# Side-chain changes in a minibinder against a bacterial iron-transport protein

The target was a bacterial protein implicated in iron transport, or possibly one domain of it. The site lay across the face of a β-sheet, taking in an acidic loop and a short helical turn.

Target sequence: MDDFDKDANKILEQLSHFFENFWADTDVDLFEDCLIVILPDGLQYLINKHGPTHQIWISSPFTGGHHFKQKQDTWIHTRTNEQLEHFLQHEKNNHAS

The starting design was a helical minibinder of 68 residues: SEEEELEERVLEEVLEALDREGSPFYLEVGFNVAQKMGVSAKTAYELLTSSPKFQEKKDKLIEAYLNQ

All structures and binding effects here were model predictions, and experiments might show something different.

At the outset, the binder's second helix and the loop before it lay against target Ile36, Leu46, Asn48, His50 and Trp57. Its third helix met target Asp29, Phe31 and Asp33, and its fourth reached Pro52 and Thr53. Both chains had a phenylalanine at position 31. Each mutant was made from the best design so far, the template, and compared with it.

## Lys36Arg + Thr49Lys

Neither Lys36 in the binder's second helix nor Thr49 in its third had a steady hold on the target. The mutant ranked about the same, and the template was kept. Arg36 stayed out of contact. Lys49 formed a salt bridge with target Glu32, while the one between binder Lys42 and target Asp29 disappeared, so one ion pair may simply have replaced another.

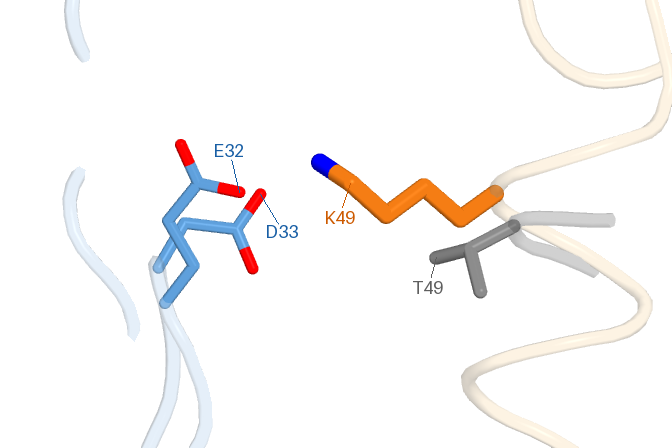
Thr49Lys near target Glu32 and Asp33, with the old side chain gray, the new one orange and target residues blue. In every panel, a dashed line is a polar contact in that particular model; the text goes by what most predictions agree on, which may be fewer bonds.

## Glu28Lys + Leu66Ile

Binder Glu28, in the second helix, had grazed target Trp57, and Leu66, in the fourth, had grazed Pro52. Predicted affinity was higher, and both changes entered the template. Lys28 rested against target Ser59, while Ile66 only brushed Pro52 and Thr53. Binder Tyr65 gained a hydrogen bond to target His67, though Lys42 lost its salt bridge. Removing a negative charge may have suited this acidic target, but neither change was tested alone.

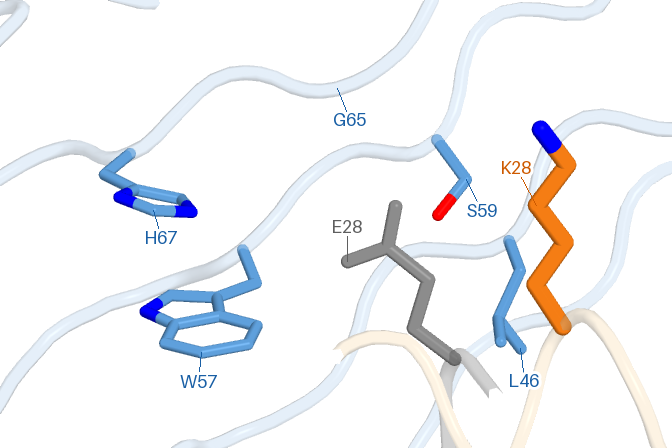
Glu28Lys with target Trp57, Ser59 and His67.

## Phe31Leu + Thr43Asp

Binder Phe31 projected from the second helix onto target Cys34, Ile36 and Leu46, whereas Thr43, in the third helix, made no lasting contact. By the model, this mutant was far less likely to bind, and it was dropped. It could not be placed reliably on the target. Leucine may have underfilled the hydrophobic patch, although the added aspartate could also have been responsible.

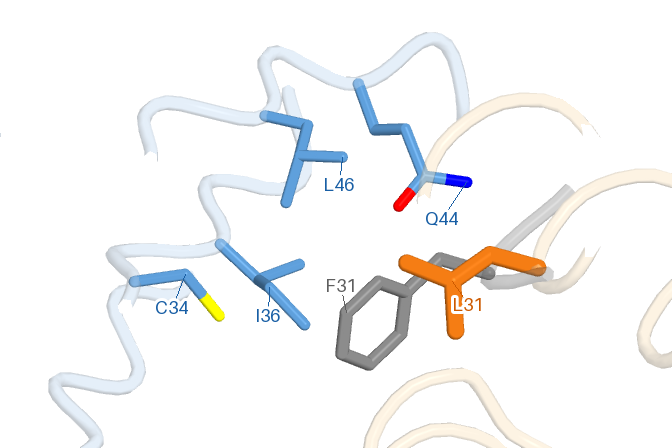
Phe31Leu beside target Cys34, Ile36 and Leu46.

## Phe31Gln

Here the binder's ring over target Cys34, Ile36 and Leu46 was replaced on its own. The change was predicted to be very harmful, and Phe31 stayed. Again no dependable binding arrangement emerged. A flexible, polar amide was probably a poor substitute for a broad ring on this nonpolar surface.

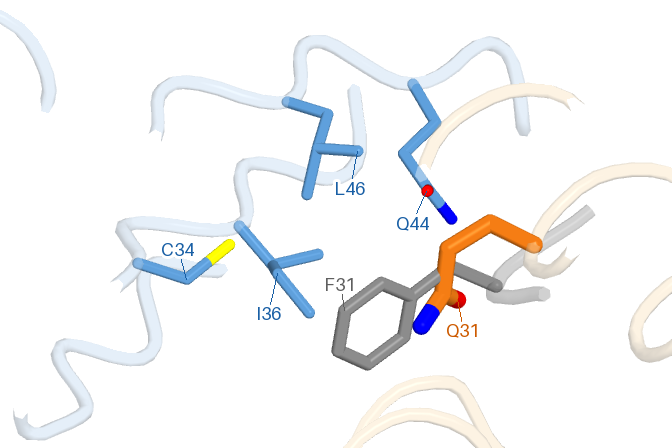
Phe31Gln with target Cys34, Ile36, Gln44 and Leu46.

## Gln35Arg

One helical turn further along, binder Gln35 lay against target Gln44 and hydrogen-bonded to both it and the backbone of Gly42. The mutant ranked worse and was set aside. Arg35 kept only a glancing contact with those residues, and binder Phe25 came away from target His67. The long, charged side chain apparently gave up the hydrogen bonds without finding an acidic partner.

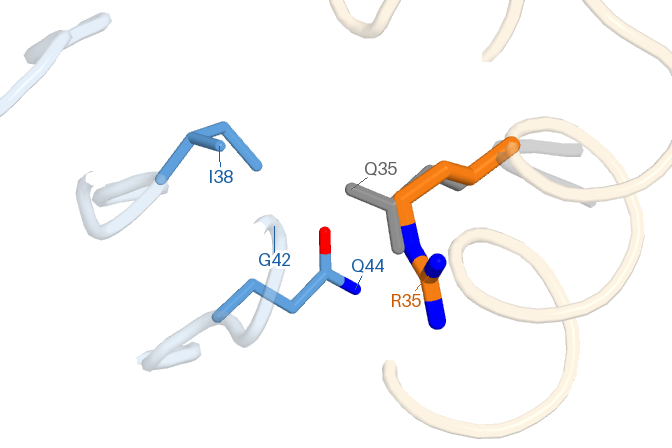
Gln35Arg near target Ile38, Gly42 and Gln44.

## Leu27Met + Phe31Ile

Both changes fell on the same face of the binder's second helix, where Leu27 touched target Cys34 and Asn48, and Phe31 covered Cys34, Ile36 and Leu46. The modelled interface deteriorated badly, so neither was kept. The mutant's position on the target was uncertain. Both new residues were hydrophobic, suggesting that shape mattered too, but their effects could not be separated.

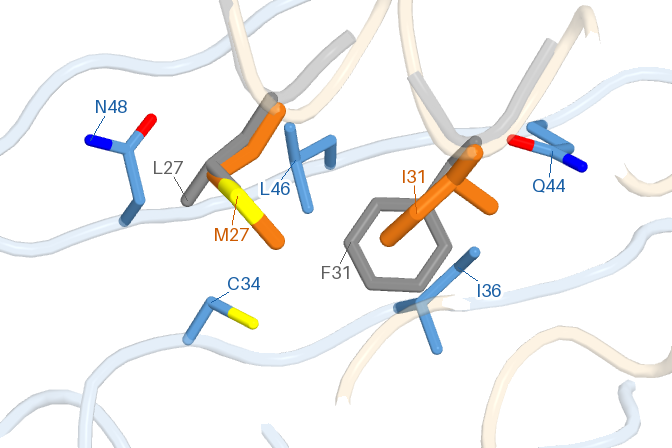
Leu27Met + Phe31Ile laid onto the template's pose, with target Cys34, Ile36, Leu46 and Asn48.

## Lys28Gln

Binder Lys28 had been leaning on target Ser59. Glutamine was predicted to be harmless but no improvement, and lysine remained. Gln28 kept that contact and also reached target Leu46, while binder Ala41 lost touch with target Phe31. A positive charge seemed unnecessary here.

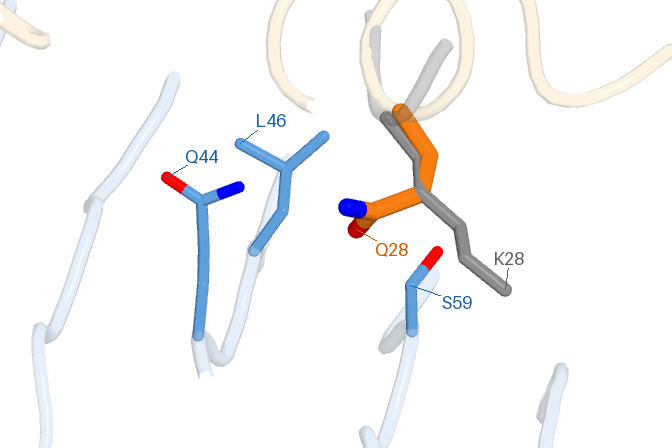
Lys28Gln beside target Gln44, Leu46 and Ser59.

## Ala41Tyr

Ala41, in the binder's third helix, sat against target Phe31 and Ile36. With tyrosine there, the design was less likely to bind, by the model, and it went no further. No trustworthy placement was found. The likeliest explanation was that a space suited to a methyl group could not take a phenol ring.

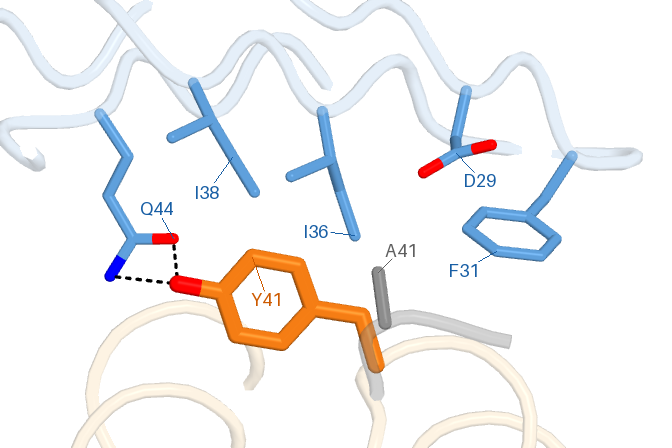
Ala41Tyr among target Asp29, Phe31, Ile36 and Ile38.

## Leu27Tyr

Binder Leu27, in contact with target Cys34 and Asn48, was next changed alone. Predicted affinity was much higher, and the mutant became the template. Tyr27 preserved those contacts and extended to target Asp33, lying against it and forming a hydrogen bond. Binder Tyr65 also settled onto target Thr53. Tyrosine probably suited this boundary between sheet and acidic loop because it offered a ring for one and a hydroxyl for the other.

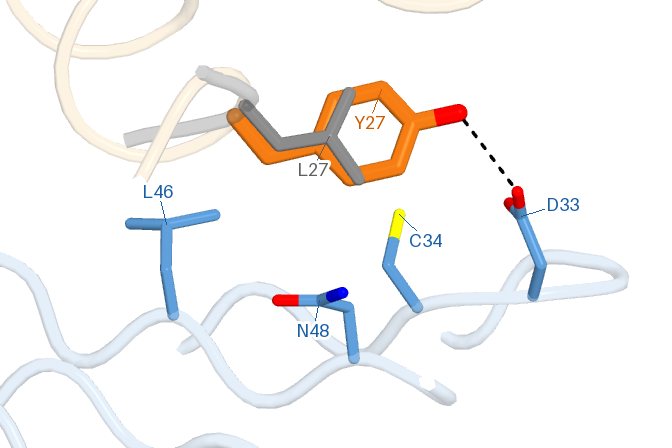
Leu27Tyr with target Asp33, Cys34, Leu46 and Asn48.

## Tyr65Phe

In the binder's fourth helix, Tyr65 lay against target Thr53, Trp57 and His67. Removing its hydroxyl left predicted affinity essentially unchanged, and the template kept tyrosine. Phe65 touched the same residues, which suggested that the ring did most of the work.

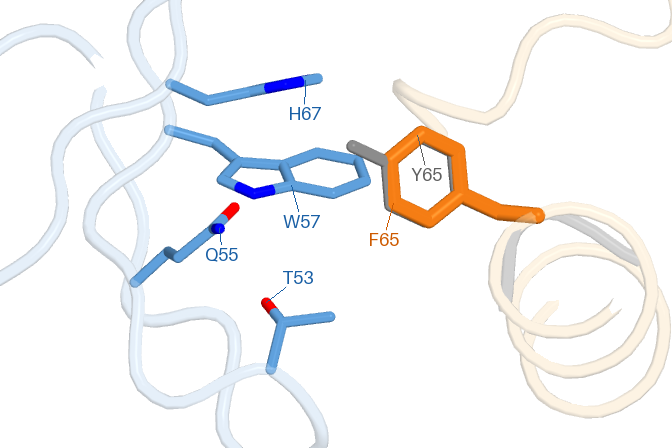
Tyr65Phe beside target Thr53, Trp57 and His67.

## Ala41Asp

In the current template, binder Ala41 only skimmed target Asp29, Phe31 and Ile36. The aspartate mutant ranked far worse and was discarded. Asp41 pressed against target Phe31 and Ile36 with its carboxylate close to Asp29, and neighbouring binder Lys42 lost contact with target Phe31. Charge repulsion and partial burial of an acid were plausible causes. Together with the tyrosine result, this pointed to a position best left small and uncharged.

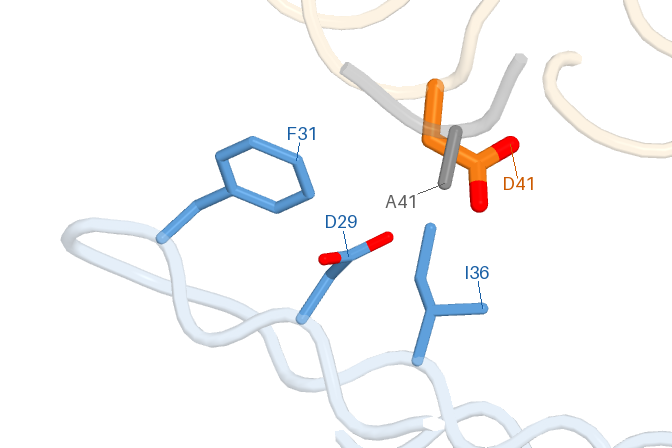
Ala41Asp near target Asp29, Phe31 and Ile36.

## Gln35Leu

Binder Gln35 still rested on target Gln44 and hydrogen-bonded to the backbone of Gly42. The modelled interface improved with leucine, which was carried forward. Leu35 lay against target Ile38 instead. Binder Tyr27 now reached target Leu46, and the Phe31 rings of the two chains met. Unlike arginine, leucine seemed to repay the lost hydrogen bonding by extending the hydrophobic patch.

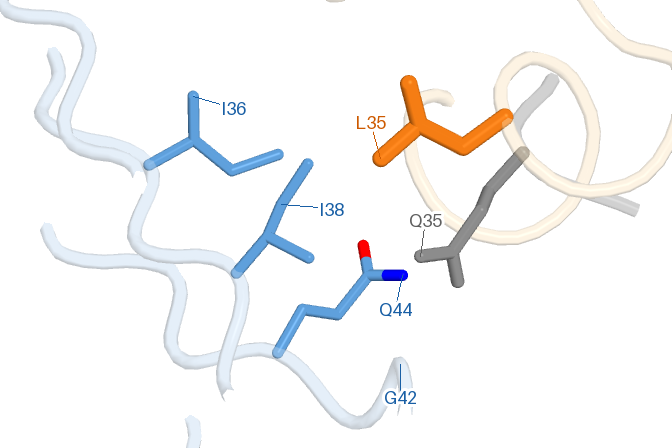
Gln35Leu with target Ile36, Ile38, Gly42 and Gln44.

## Phe31Ile + Ile62Val

Binder Phe31 by now spanned target Phe31, Cys34, Ile36 and Leu46, while Ile62, in the fourth helix, touched His50 and Pro52. Predicted affinity fell, and the template stood. Ile31 retained only target Ile36 and Leu46, and Val62 only Pro52. A new hydrogen bond from binder Asn32 to target Gln44 evidently did not compensate. Both smaller side chains covered less surface, so either could have contributed.

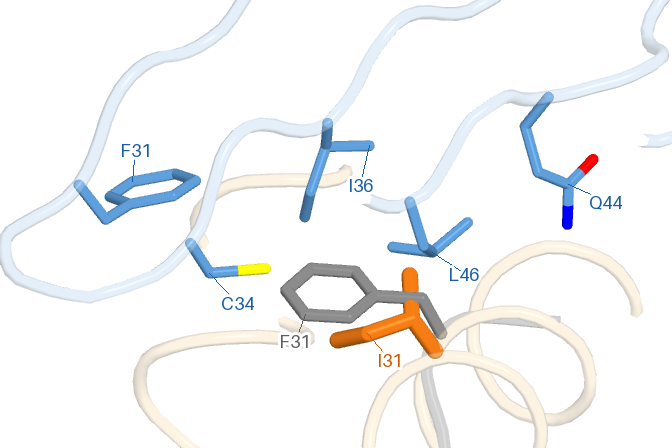
Phe31Ile against target Phe31, Cys34, Ile36 and Leu46.

## Tyr27Leu

This change restored the binder's original residue in place of Tyr27, which hydrogen-bonded to target Asp33 and also touched Cys34, Leu46 and Asn48. The reversion was predicted to be strongly harmful and was rejected. Leu27 reached only target Cys34 and Asn48. The result mirrored the earlier gain, supporting the idea that tyrosine's reach and hydrogen bond mattered.

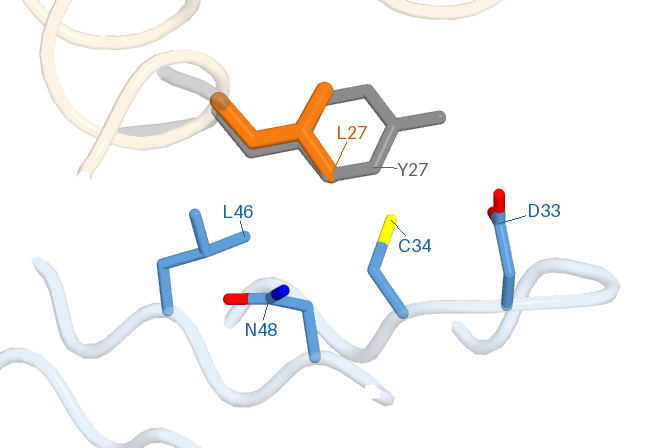
Tyr27Leu with target Asp33, Cys34, Leu46 and Asn48.

## Tyr45Gln

From the binder's third helix, Tyr45 also hydrogen-bonded to target Asp33, with its ring against target Phe31 and Cys34. The mutant was much less likely to bind, by the model, so tyrosine was retained. No convincing complex was predicted. Glutamine can donate hydrogen bonds, but it presumably lacked the reach and flat surface that this loop called for.

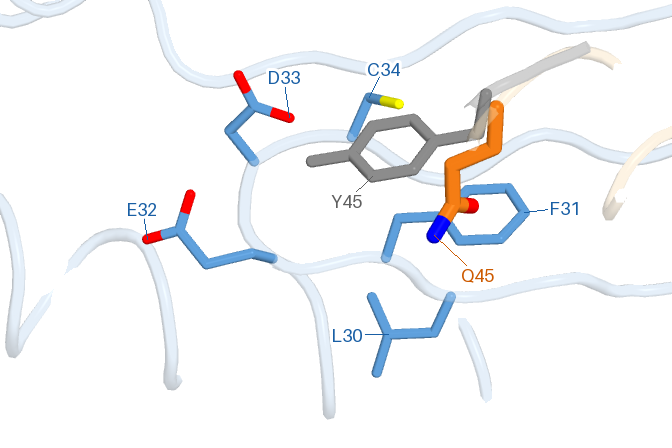
Tyr45Gln laid onto the template's pose, beside target Phe31, Asp33 and Cys34.

## Lys28Asn

Binder Lys28 still had target Ser59 as its partner. Asparagine ranked about level with it and was not adopted. Asn28 touched target Leu46 and Ser59 and made hydrogen bonds with Gln44, including through backbone. These extra contacts brought no evident benefit, perhaps because exposed polar groups bond about as well with water.

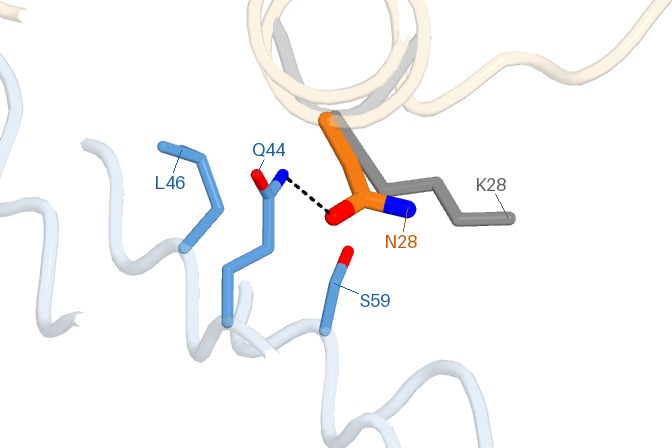
Lys28Asn near target Gln44, Leu46 and Ser59.

## Tyr65Ser

The ring of binder Tyr65 was resting on target Thr53 and Trp57. With serine, the modelled interface deteriorated sharply, and the change was dropped. Ser65 had no persistent contact with the target. Since phenylalanine had been tolerated, the loss was most likely due to the missing ring.

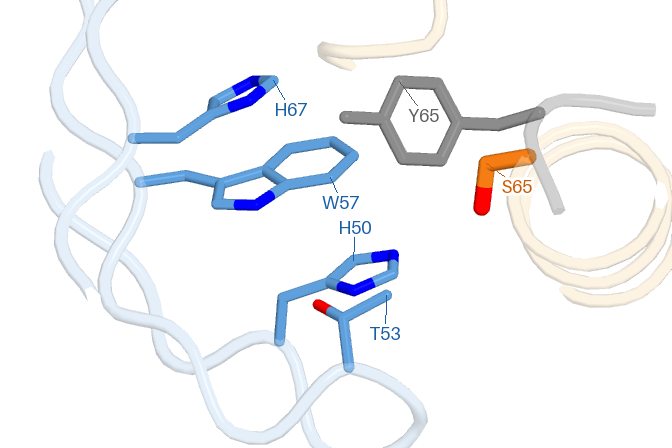
Tyr65Ser with target His50, Thr53, Trp57 and His67.

## Tyr27Pro

Binder Tyr27 linked target Asp33 with Cys34, Leu46 and Asn48. Proline ranked far worse, leaving the template as it was. The model could not settle on a bound position. Besides removing the ring and hydroxyl, proline may have distorted the second helix.

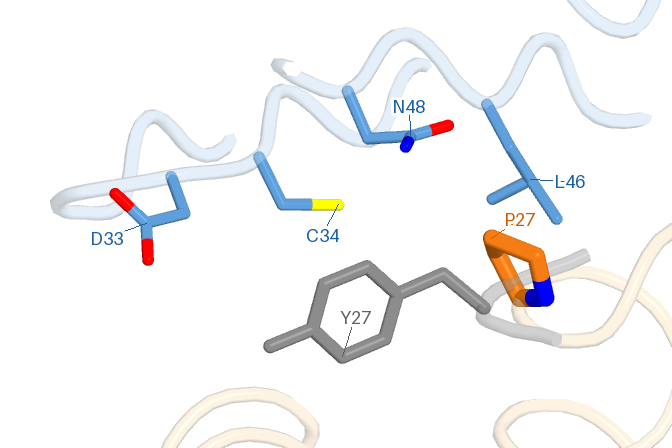
Tyr27Pro beside target Asp33, Cys34, Leu46 and Asn48.

## The final design

The best design carried Leu27Tyr + Glu28Lys + Gln35Leu + Leu66Ile. It ranked far better than the start, and its interface was predicted with confidence.

Final sequence: SEEEELEERVLEEVLEALDREGSPFYYKVGFNVALKMGVSAKTAYELLTSSPKFQEKKDKLIEAYINQ

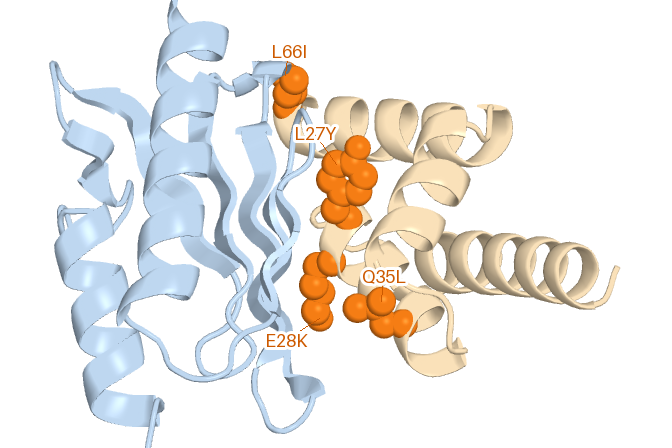
The final complex, with the target pale blue, the binder pale orange and side chains that differ from the start as orange spheres.

## What the target wanted from a binder

The predictions favored aromatic side chains at binder positions 27, 31, 45 and 65. Tyrosine suited 27 and 45, where each ring lay near target Cys34 and each hydrogen-bonded to Asp33. Phenylalanine suited 31, over target Phe31, Cys34, Ile36 and Leu46. At 65, either ring served against target Thr53 and Trp57.

Around these, the model preferred leucine at binder position 35, beside target Ile38, and alanine at 41, near Asp29. Position 28 accepted lysine, glutamine or asparagine. Binder Pro24 and Phe25, against target Trp57, were never varied, and Ile62, against His50 and Pro52, was never changed alone.

The predictions argued against smaller, nonaromatic residues at the aromatic positions, bulk or negative charge at 41, and arginine at 35. Extra polar contacts at the rim brought little, and the single changes that raised predicted affinity both improved nonpolar coverage of the sheet, with Tyr27 also securing the acidic loop.